An arginine on a short target helix lies against the binder's framework and its CDR2 loop, with other arginines close by. The target is a C39 family peptidase from Caldilineaceae, possibly one domain of a larger protein, and the binder is a nanobody. Every structure and outcome here is computed rather than measured.

Target sequence: MQRAVTLRRAHPPAKRSKTMSRLSRVRYEAQLEDGYCLPACARMVLAALDVPLSQQAIALRLQTSDAGTPFSRLRRLADANLNVDVQAGGTIEQISTAIAADIPVIAAVDATWLPHAQIESPHAVVVVNLSASQISILDPAAGNEVIDVPLDAWLAAWIEMDCIYAVITR

Starting nanobody, numbered sequentially: QVQLVESGGGLVQSGDSLRLSCTASGRDFSIYTLGWYRQAPGKRRELVADIDTDDNTFYADSVKGRFTISRDNTKDTVYLQMNSLKPEDTAVYYCNAVNEKTIDEYWGKGTQVTVSS

In silico complex, binder last:
């Protein structure tokens, strides 16, 4: 009962964690080549779970081509220790719930609607934070670490891809 | 709507083979990626194998070299040939069909495979 610190202070478990939160451990990785946006997104979220798959290993498993990777193929990453959930028709509330649970979200977007994007076409990004007005993403094609996207631009981009998203959890 | 019906499960001994079949009704099966999943008691449902519309296949590491997925679009059927079965392969096996563009998805009710040692 060394929660004497907690009981006497009644407050602190998140402050006293010895491990960084998963969201804080998600690190930007640029896609290795055209068509690798989904492997790069998967790499970023898996590395934060201490799953040591490279983008190349992921691309082989997903059978990524120069046309990219169908989003549902993320399910091939599941095993006895990893759950992969792929959904269409997602909502901002579902993204908010995932972020509040310390879970990054991989989302399919039409990059045409993203103000920063220099590519056209279906694309994949990692959501790492959400506020009332903005969504914070890692875009493997952009070369920047975190990009804040106005929520109306996000919704336009996401709706064009049927609001498809995935989460990977232990 | 697609309705999926699995068959071919049963009780076998370690080292035996089984062939599972899954037949679809309702819609053209050729537009779906077809898969086999399994769930052992107390465990998560896991992907075993899938085959896309171009006949590219994927296998979980635990079954590579022992299991073979194939499809016959003229019969609206997907197969799982399971060789060299182990007690660890004991599970309910589920057929799955997913449209990779729309994420529309259908599941069968499952067929039990039991491998005794």
């Amino acid at each position: 009962m060394q929660r004497a610190v907690t009981l006497r202070r009644a407050h602190p478990p998140a402050k006293r964690s010895k491990t960084m939160s998963r969201l804080s451990r998600v690190r930007y990785e640029a896609q290795l080549e055209d068509g690798y946006c989904l492997p790069a997104c998967a790499r970023m979220v898996l590395a934060a779970l201490d799953v040591p798959l490279s983008q190349q290993a992921i691309a082989l498993r997903l059978q990524t081509s120069d046309a990219g990777t169908p989003f549902s193929r993320l399910r091939r990453l599941a095993d006895a220790n990893l759950n992969v959930d792929v959904q269409a028709g997602g909502t901002i509330e579902q993204i908010s719930t995932a972020i509040a649970a310390d879970i990054p979200v991989i989302a399919a977007v039409d990059a045409t609607w993203l103000p920063h994007a220099q590519i056209e076409s279906p694309h994949a990004v990692v959501v790492v934070n959400l506020s009332a007005s903005q969504i914070s993403i890692l875009d493997p094609a952009a070369g920047n670490e975190v990009i804040d996207v106005p929520l109306d631009a996000w919704l336009a981009a996401w709706i064009e891809m049927d609001c498809i998203y995935a989460v990977i959890t232990r | 709507q697609v309705q999926l019906v699995e068959s071919g499960g049963g009780l076998v001994q370690s080292g035996d083979s089984l062939r599972l079949s899954c037949t679809a009704s309702g819609r053209d099966f050729s537009i779906y990626t077809l898969g086999w999943y399994r769930q052992a008691p107390g465990k998560r449902r896991e992907l075993v194998a899938d085959i896309d519309t171009d006949d590219n296949t994927f296998y979980a590491d635990s079954v590579k070299g022992r299991f073979t997925i194939s499809r016959d679009n003229t019969k609206d059927t997907v197969y799982l040939q399971m060789n060299s079965l182990k007690p660890e392969d004991t599970a309910v096996y589920y057929c799955n069909a997913v449209n990779e563009k729309t994420i529309d998805e259908y599941w069968g009710k499952g067929t039990q495979v039991t491998v005794s040692s």

That arginine is the target's Arg76. It forms a salt bridge with the binder's Asp50 and rests against its Leu47 and Phe58. All edits are to the binder, each made on the working design, the best so far.

## Variant 1

Problem: If I introduce Asp52Asn + Phe58Tyr, does predicted binding go down?

Solution: Yes, it drops. In CDR2, Asp52 forms a salt bridge with the target's Arg73, and Phe58 lies against the target's Arg61 and Arg76. Asparagine removes the charge and tyrosine adds a hydroxyl. No reliable bound arrangement emerges, and either edit could be responsible.

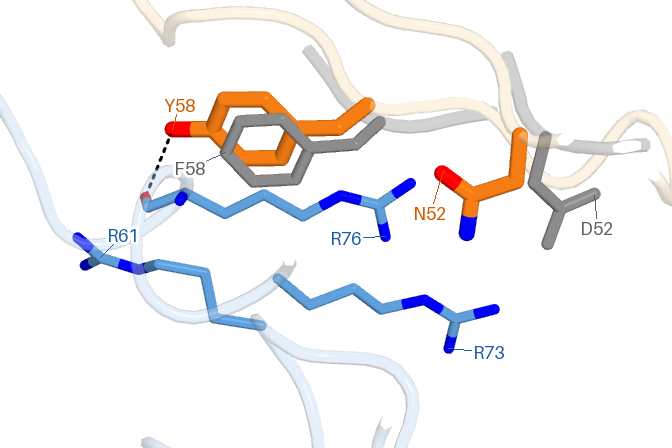
Phe58Tyr and Asp52Asn near the target's Arg61, Arg73 and Arg76, with old side chains gray, new ones orange and target residues blue. These views use one predicted model apiece and draw its polar contacts as dashes; the discussion ignores those that don't recur across predictions.

## Variant 2

Problem: Describe how Phe58His + Glu100Ser binds compared with the working design.

Solution: It is predicted to bind far more weakly. Glu100, in CDR3, rests on the target's Pro70 and makes a second salt bridge to Arg73. Serine is short and neutral, while histidine offers a smaller, more polar ring at 58. The variant's placement is too uncertain to show new contacts.

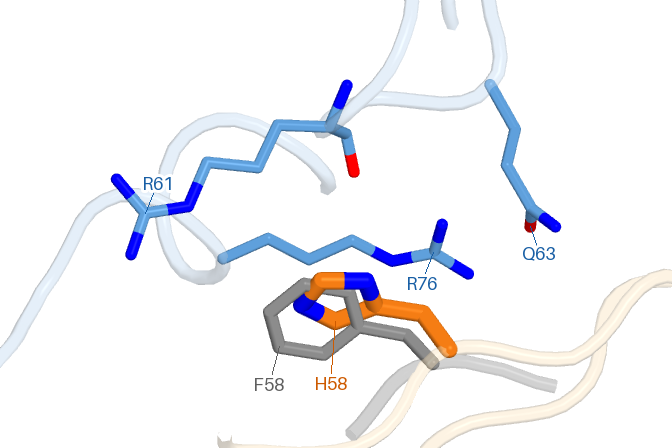
Phe58His beside the target's Arg61, Gln63 and Arg76.

## Variant 3

Problem: Is Phe58Asp + Glu100Gln worse at binding than the working design?

Solution: Yes, far worse in the prediction, with no dependable docking. Aspartate might seem suited to the target's arginines, but it gives up the flat ring that can lie along them. Glutamine keeps glutamate's length without its charge.

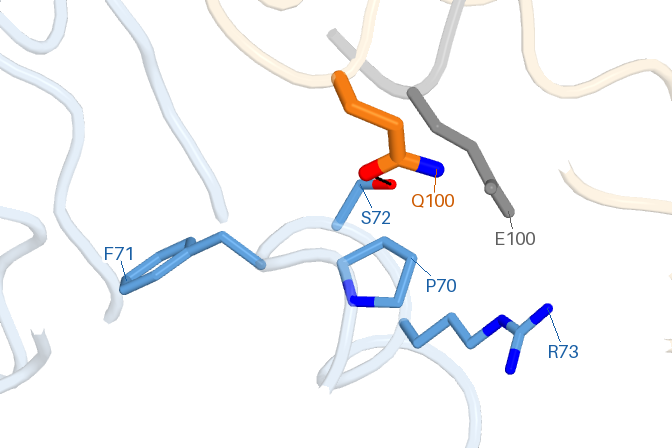
Glu100Gln beside the target's Pro70, Phe71, Ser72 and Arg73.

## Variant 4

Problem: If I introduce Asp52Met + Glu100Lys, does predicted binding go down?

Solution: Yes, sharply. Both acidic partners of the target's Arg73 disappear, and lysine probably brings repulsion where there was attraction. The model cannot place this binder with confidence.

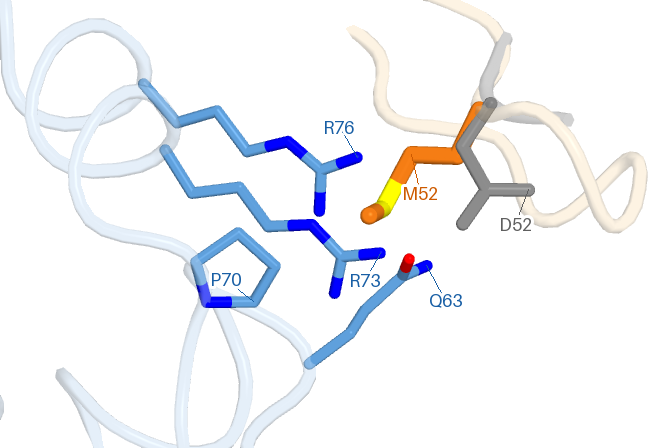
Asp52Met, overlaid on the earlier pose, near the target's Gln63, Pro70, Arg73 and Arg76.

## Variant 5

Problem: Describe how Leu34Met + Asp50Gln binds compared with the working design.

Solution: It is predicted to bind more tightly and becomes the working design. Gln50 trades the salt bridge with the target's Arg76 for a hydrogen bond, which its longer side chain may reach comfortably. Position 34, in CDR1, has no steady target contact before or after. The gain cannot be assigned to either edit alone.

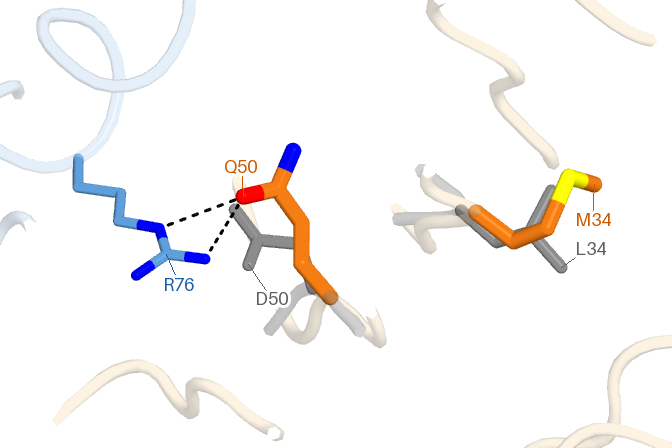
Asp50Gln and Leu34Met, shown with the target's Arg76.

## Variant 6

Problem: Is Asp52Tyr + Glu105Thr worse at binding than the working design?

Solution: Yes, it is predicted to be much worse. Glu105, in CDR3, forms a salt bridge with the target's Arg75, as Asp52 does with Arg73. Neither bulky tyrosine nor short threonine supplies a negative charge, which may be why no clear binding mode appears.

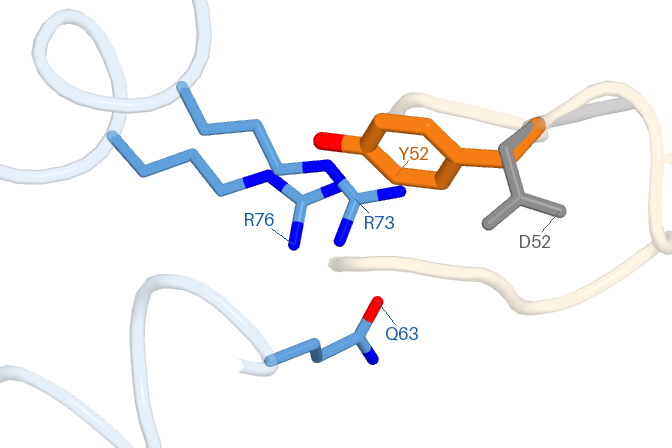
Asp52Tyr, overlaid on the earlier pose, near the target's Gln63, Arg73 and Arg76.

## Variant 7

Problem: If I introduce Val98Thr + Glu105Arg, does predicted binding go down?

Solution: Yes, steeply, and the docking becomes uncertain. Val98, in CDR3, only grazes the target's Ser72 and Arg75, and threonine is similar in size but polar. Reversing the charge opposite Arg75 seems the likelier cause, though the edits are not tested apart.

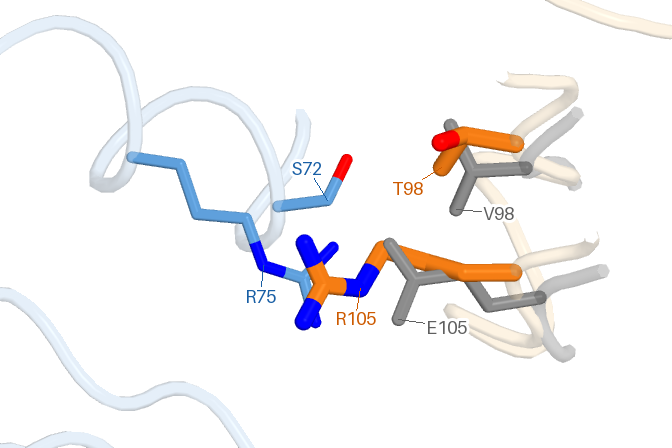
Glu105Arg and Val98Thr beside the target's Ser72 and Arg75.

## Variant 8

Problem: Describe how Glu100Ser + Ile103Asp binds compared with the working design.

Solution: It is expected to bind far more weakly, with no trustworthy pose. Ile103, in CDR3, sits against the target's Ser72, Val86, Ala88 and Ile164, a mostly nonpolar patch. Burying aspartate there is probably costly, and serine again forfeits a salt bridge to Arg73.

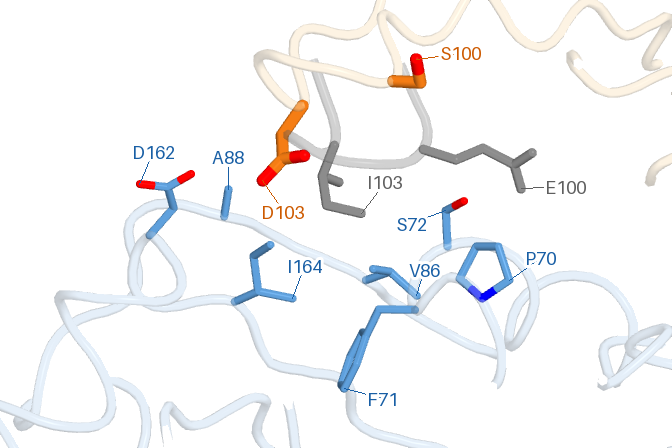
Ile103Asp and Glu100Ser, overlaid on the earlier pose, near target residues including Pro70, Ser72, Val86, Ala88 and Ile164.

## Variant 9

Problem: Is Val98Leu + Lys101Asp worse at binding than the working design?

Solution: No, it is predicted to be better, and both edits carry forward. Leu98 brushes the target's Ser72 and Arg75 just as valine does, and position 101, in CDR3, still makes no steady contact. Elsewhere, the binder's framework Asp61 gains a salt bridge with the target's Arg61. A more negative binder may suit this arginine-rich face, but the edited residues' contacts do not explain the gain.

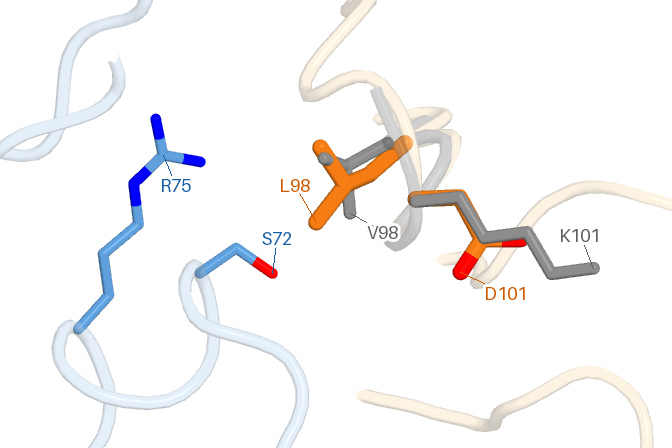
Val98Leu and Lys101Asp, shown with the target's Ser72 and Arg75.

## Variant 10

Problem: If I introduce Phe58Leu + Leu98Asn, does predicted binding go down?

Solution: Yes, a long way. Leucine keeps position 58 nonpolar but lacks an aromatic face for the target's Arg61 and Arg76, while asparagine makes position 98 polar. No convincing complex forms to distinguish these effects.

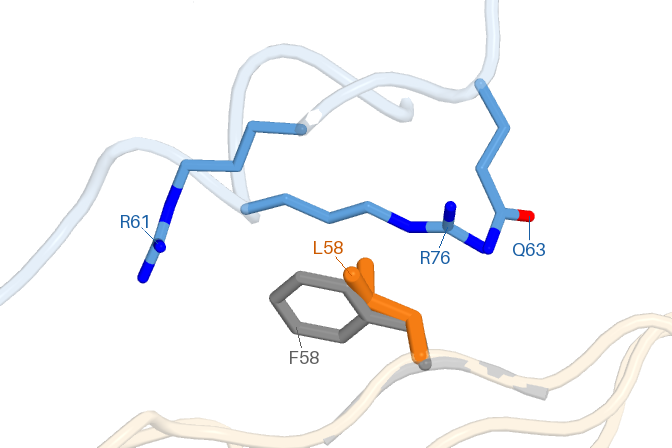
Phe58Leu, overlaid on the earlier pose, beside the target's Arg61, Gln63 and Arg76.

## Variant 11

Problem: Describe how Phe58Gln + Glu105Tyr binds compared with the working design.

Solution: Its modelled binding is much weaker, and its position on the target is unresolved. Glutamine removes the ring at 58, and tyrosine cannot reproduce the salt bridge to the target's Arg75. Both losses plausibly contribute.

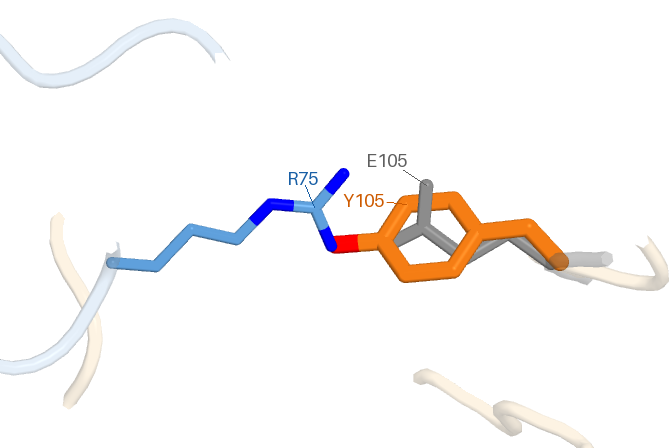
Glu105Tyr, overlaid on the earlier pose, beside the target's Arg75.

## Variant 12

Problem: Is Phe58Arg + Leu98Trp worse at binding than the working design?

Solution: Yes, far worse by prediction. The binder's new arginine would face the target's Arg61 and Arg76, inviting repulsion, and tryptophan may be too large at 98. Without a reliable structure, both remain inferences.

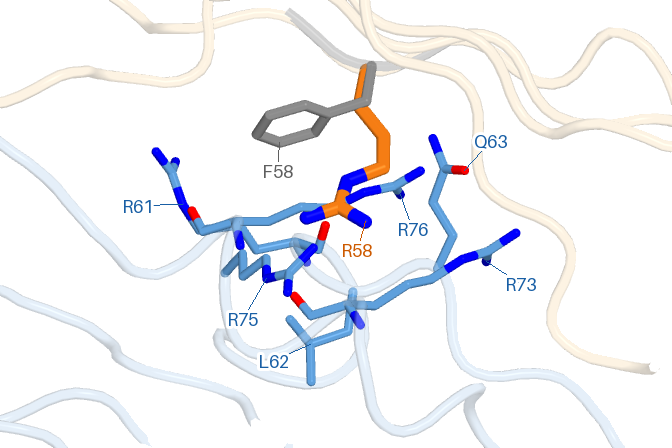
Phe58Arg, overlaid on the earlier pose, near target residues including Arg61, Gln63, Arg73 and Arg76.

## Variant 13

Problem: If I introduce Thr57Val + Leu98Gly, does predicted binding go down?

Solution: Yes, it falls heavily. Position 57, in CDR2, hydrogen-bonds through its backbone to the target's Gln63, and valine preserves this. Gly98 loses the light touch on Ser72 and Arg75. The binder's Arg44 gains a hydrogen bond to the backbone of the target's Arg170, and its Ile103 gains packing on Val86 and Gln87. These contacts hardly explain so large a drop, though glycine may loosen CDR3.

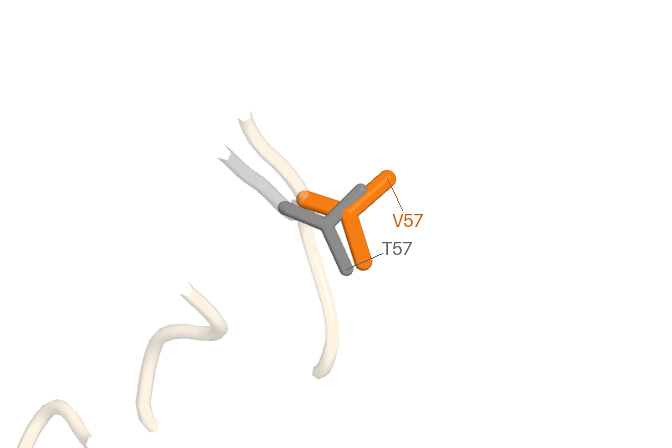
Thr57Val, with no target residue close enough to be drawn.

## Variant 14

Problem: Describe how Phe58Gln + Leu98Gln binds compared with the working design.

Solution: It is predicted to bind far more weakly and finds no well-defined pose. Flexible, polar amides replace both the ring against the target's Arg61 and Arg76 and the nonpolar side chain near Ser72 and Arg75. Either change could unsettle the fit.

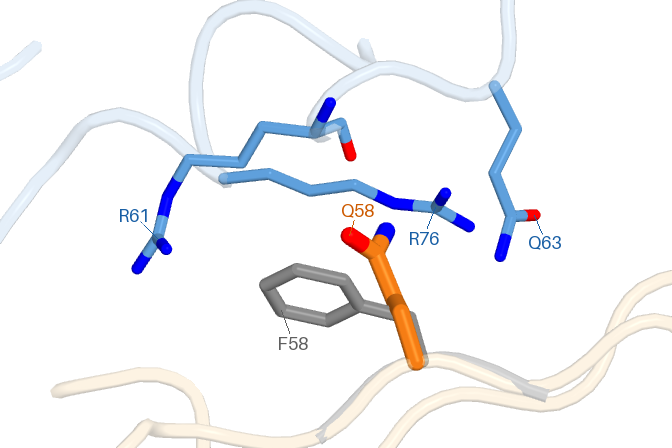
Phe58Gln, overlaid on the earlier pose, beside the target's Arg61, Gln63 and Arg76.

## Variant 15

Problem: Is Thr57Ala + Asn99Leu worse at binding than the working design?

Solution: No, its computed binding is better, and it becomes the working design. Ala57 keeps the backbone hydrogen bond to the target's Gln63, which needs no particular side chain. Position 99, in CDR3, has no steady contact as asparagine or leucine. The contacts leave the improvement unexplained.

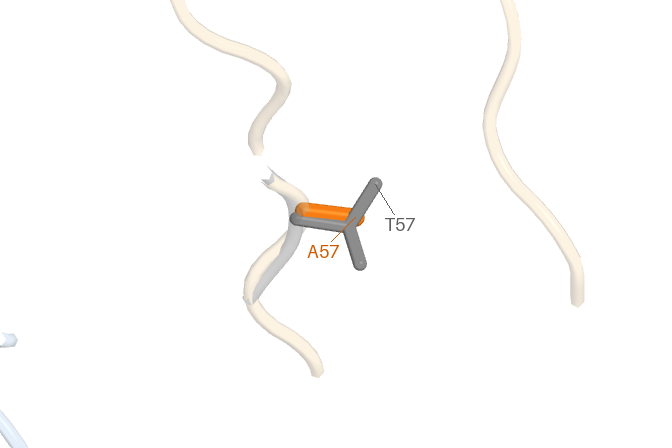
Thr57Ala, with no target residue near enough to be shown.

## What the target wants

The best design is variant 15, carrying Leu34Met + Asp50Gln + Thr57Ala + Val98Leu + Asn99Leu + Lys101Asp. It is predicted to bind far better than the starting nanobody, through a confidently modelled interface.

Final sequence: QVQLVESGGGLVQSGDSLRLSCTASGRDFSIYTMGWYRQAPGKRRELVAQIDTDDNAFYADSVKGRFTISRDNTKDTVYLQMNSLKPEDTAVYYCNALLEDTIDEYWGKGTQVTVSS

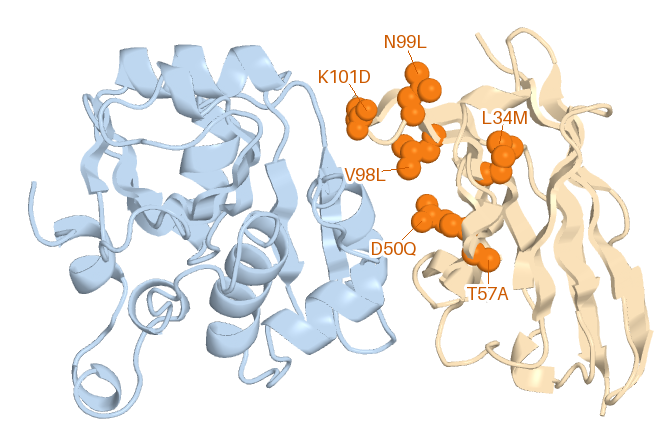
The final complex, with the target pale blue, the binder pale orange and side chains that differ from the start as orange spheres.

The predictions favor a binder that answers the target's arginines. Keep acidic side chains at binder positions 52 and 100 for Arg73, at 105 for Arg75, and at 61 for Arg61. For the target's Arg76, a neutral hydrogen-bonding glutamine at 50 serves, alongside packing from Leu47 and Phe58. Every variant that replaces Phe58 fares worse, even with another ring.

They also favor nonpolar Ile103 against the target's Ser72 and Ile164, and a medium-sized nonpolar residue at 98. Position 57 contributes through its backbone and can be small, while the binder's framework Arg44 adds a hydrogen bond to the target's Asn83.

The changes to avoid are removing or reversing the charges facing Arg73 and Arg75, putting a charge at 58 or 103, and making 98 polar, tiny or bulky. Because every variant pairs two edits, these preferences are inferred from patterns rather than isolated effects.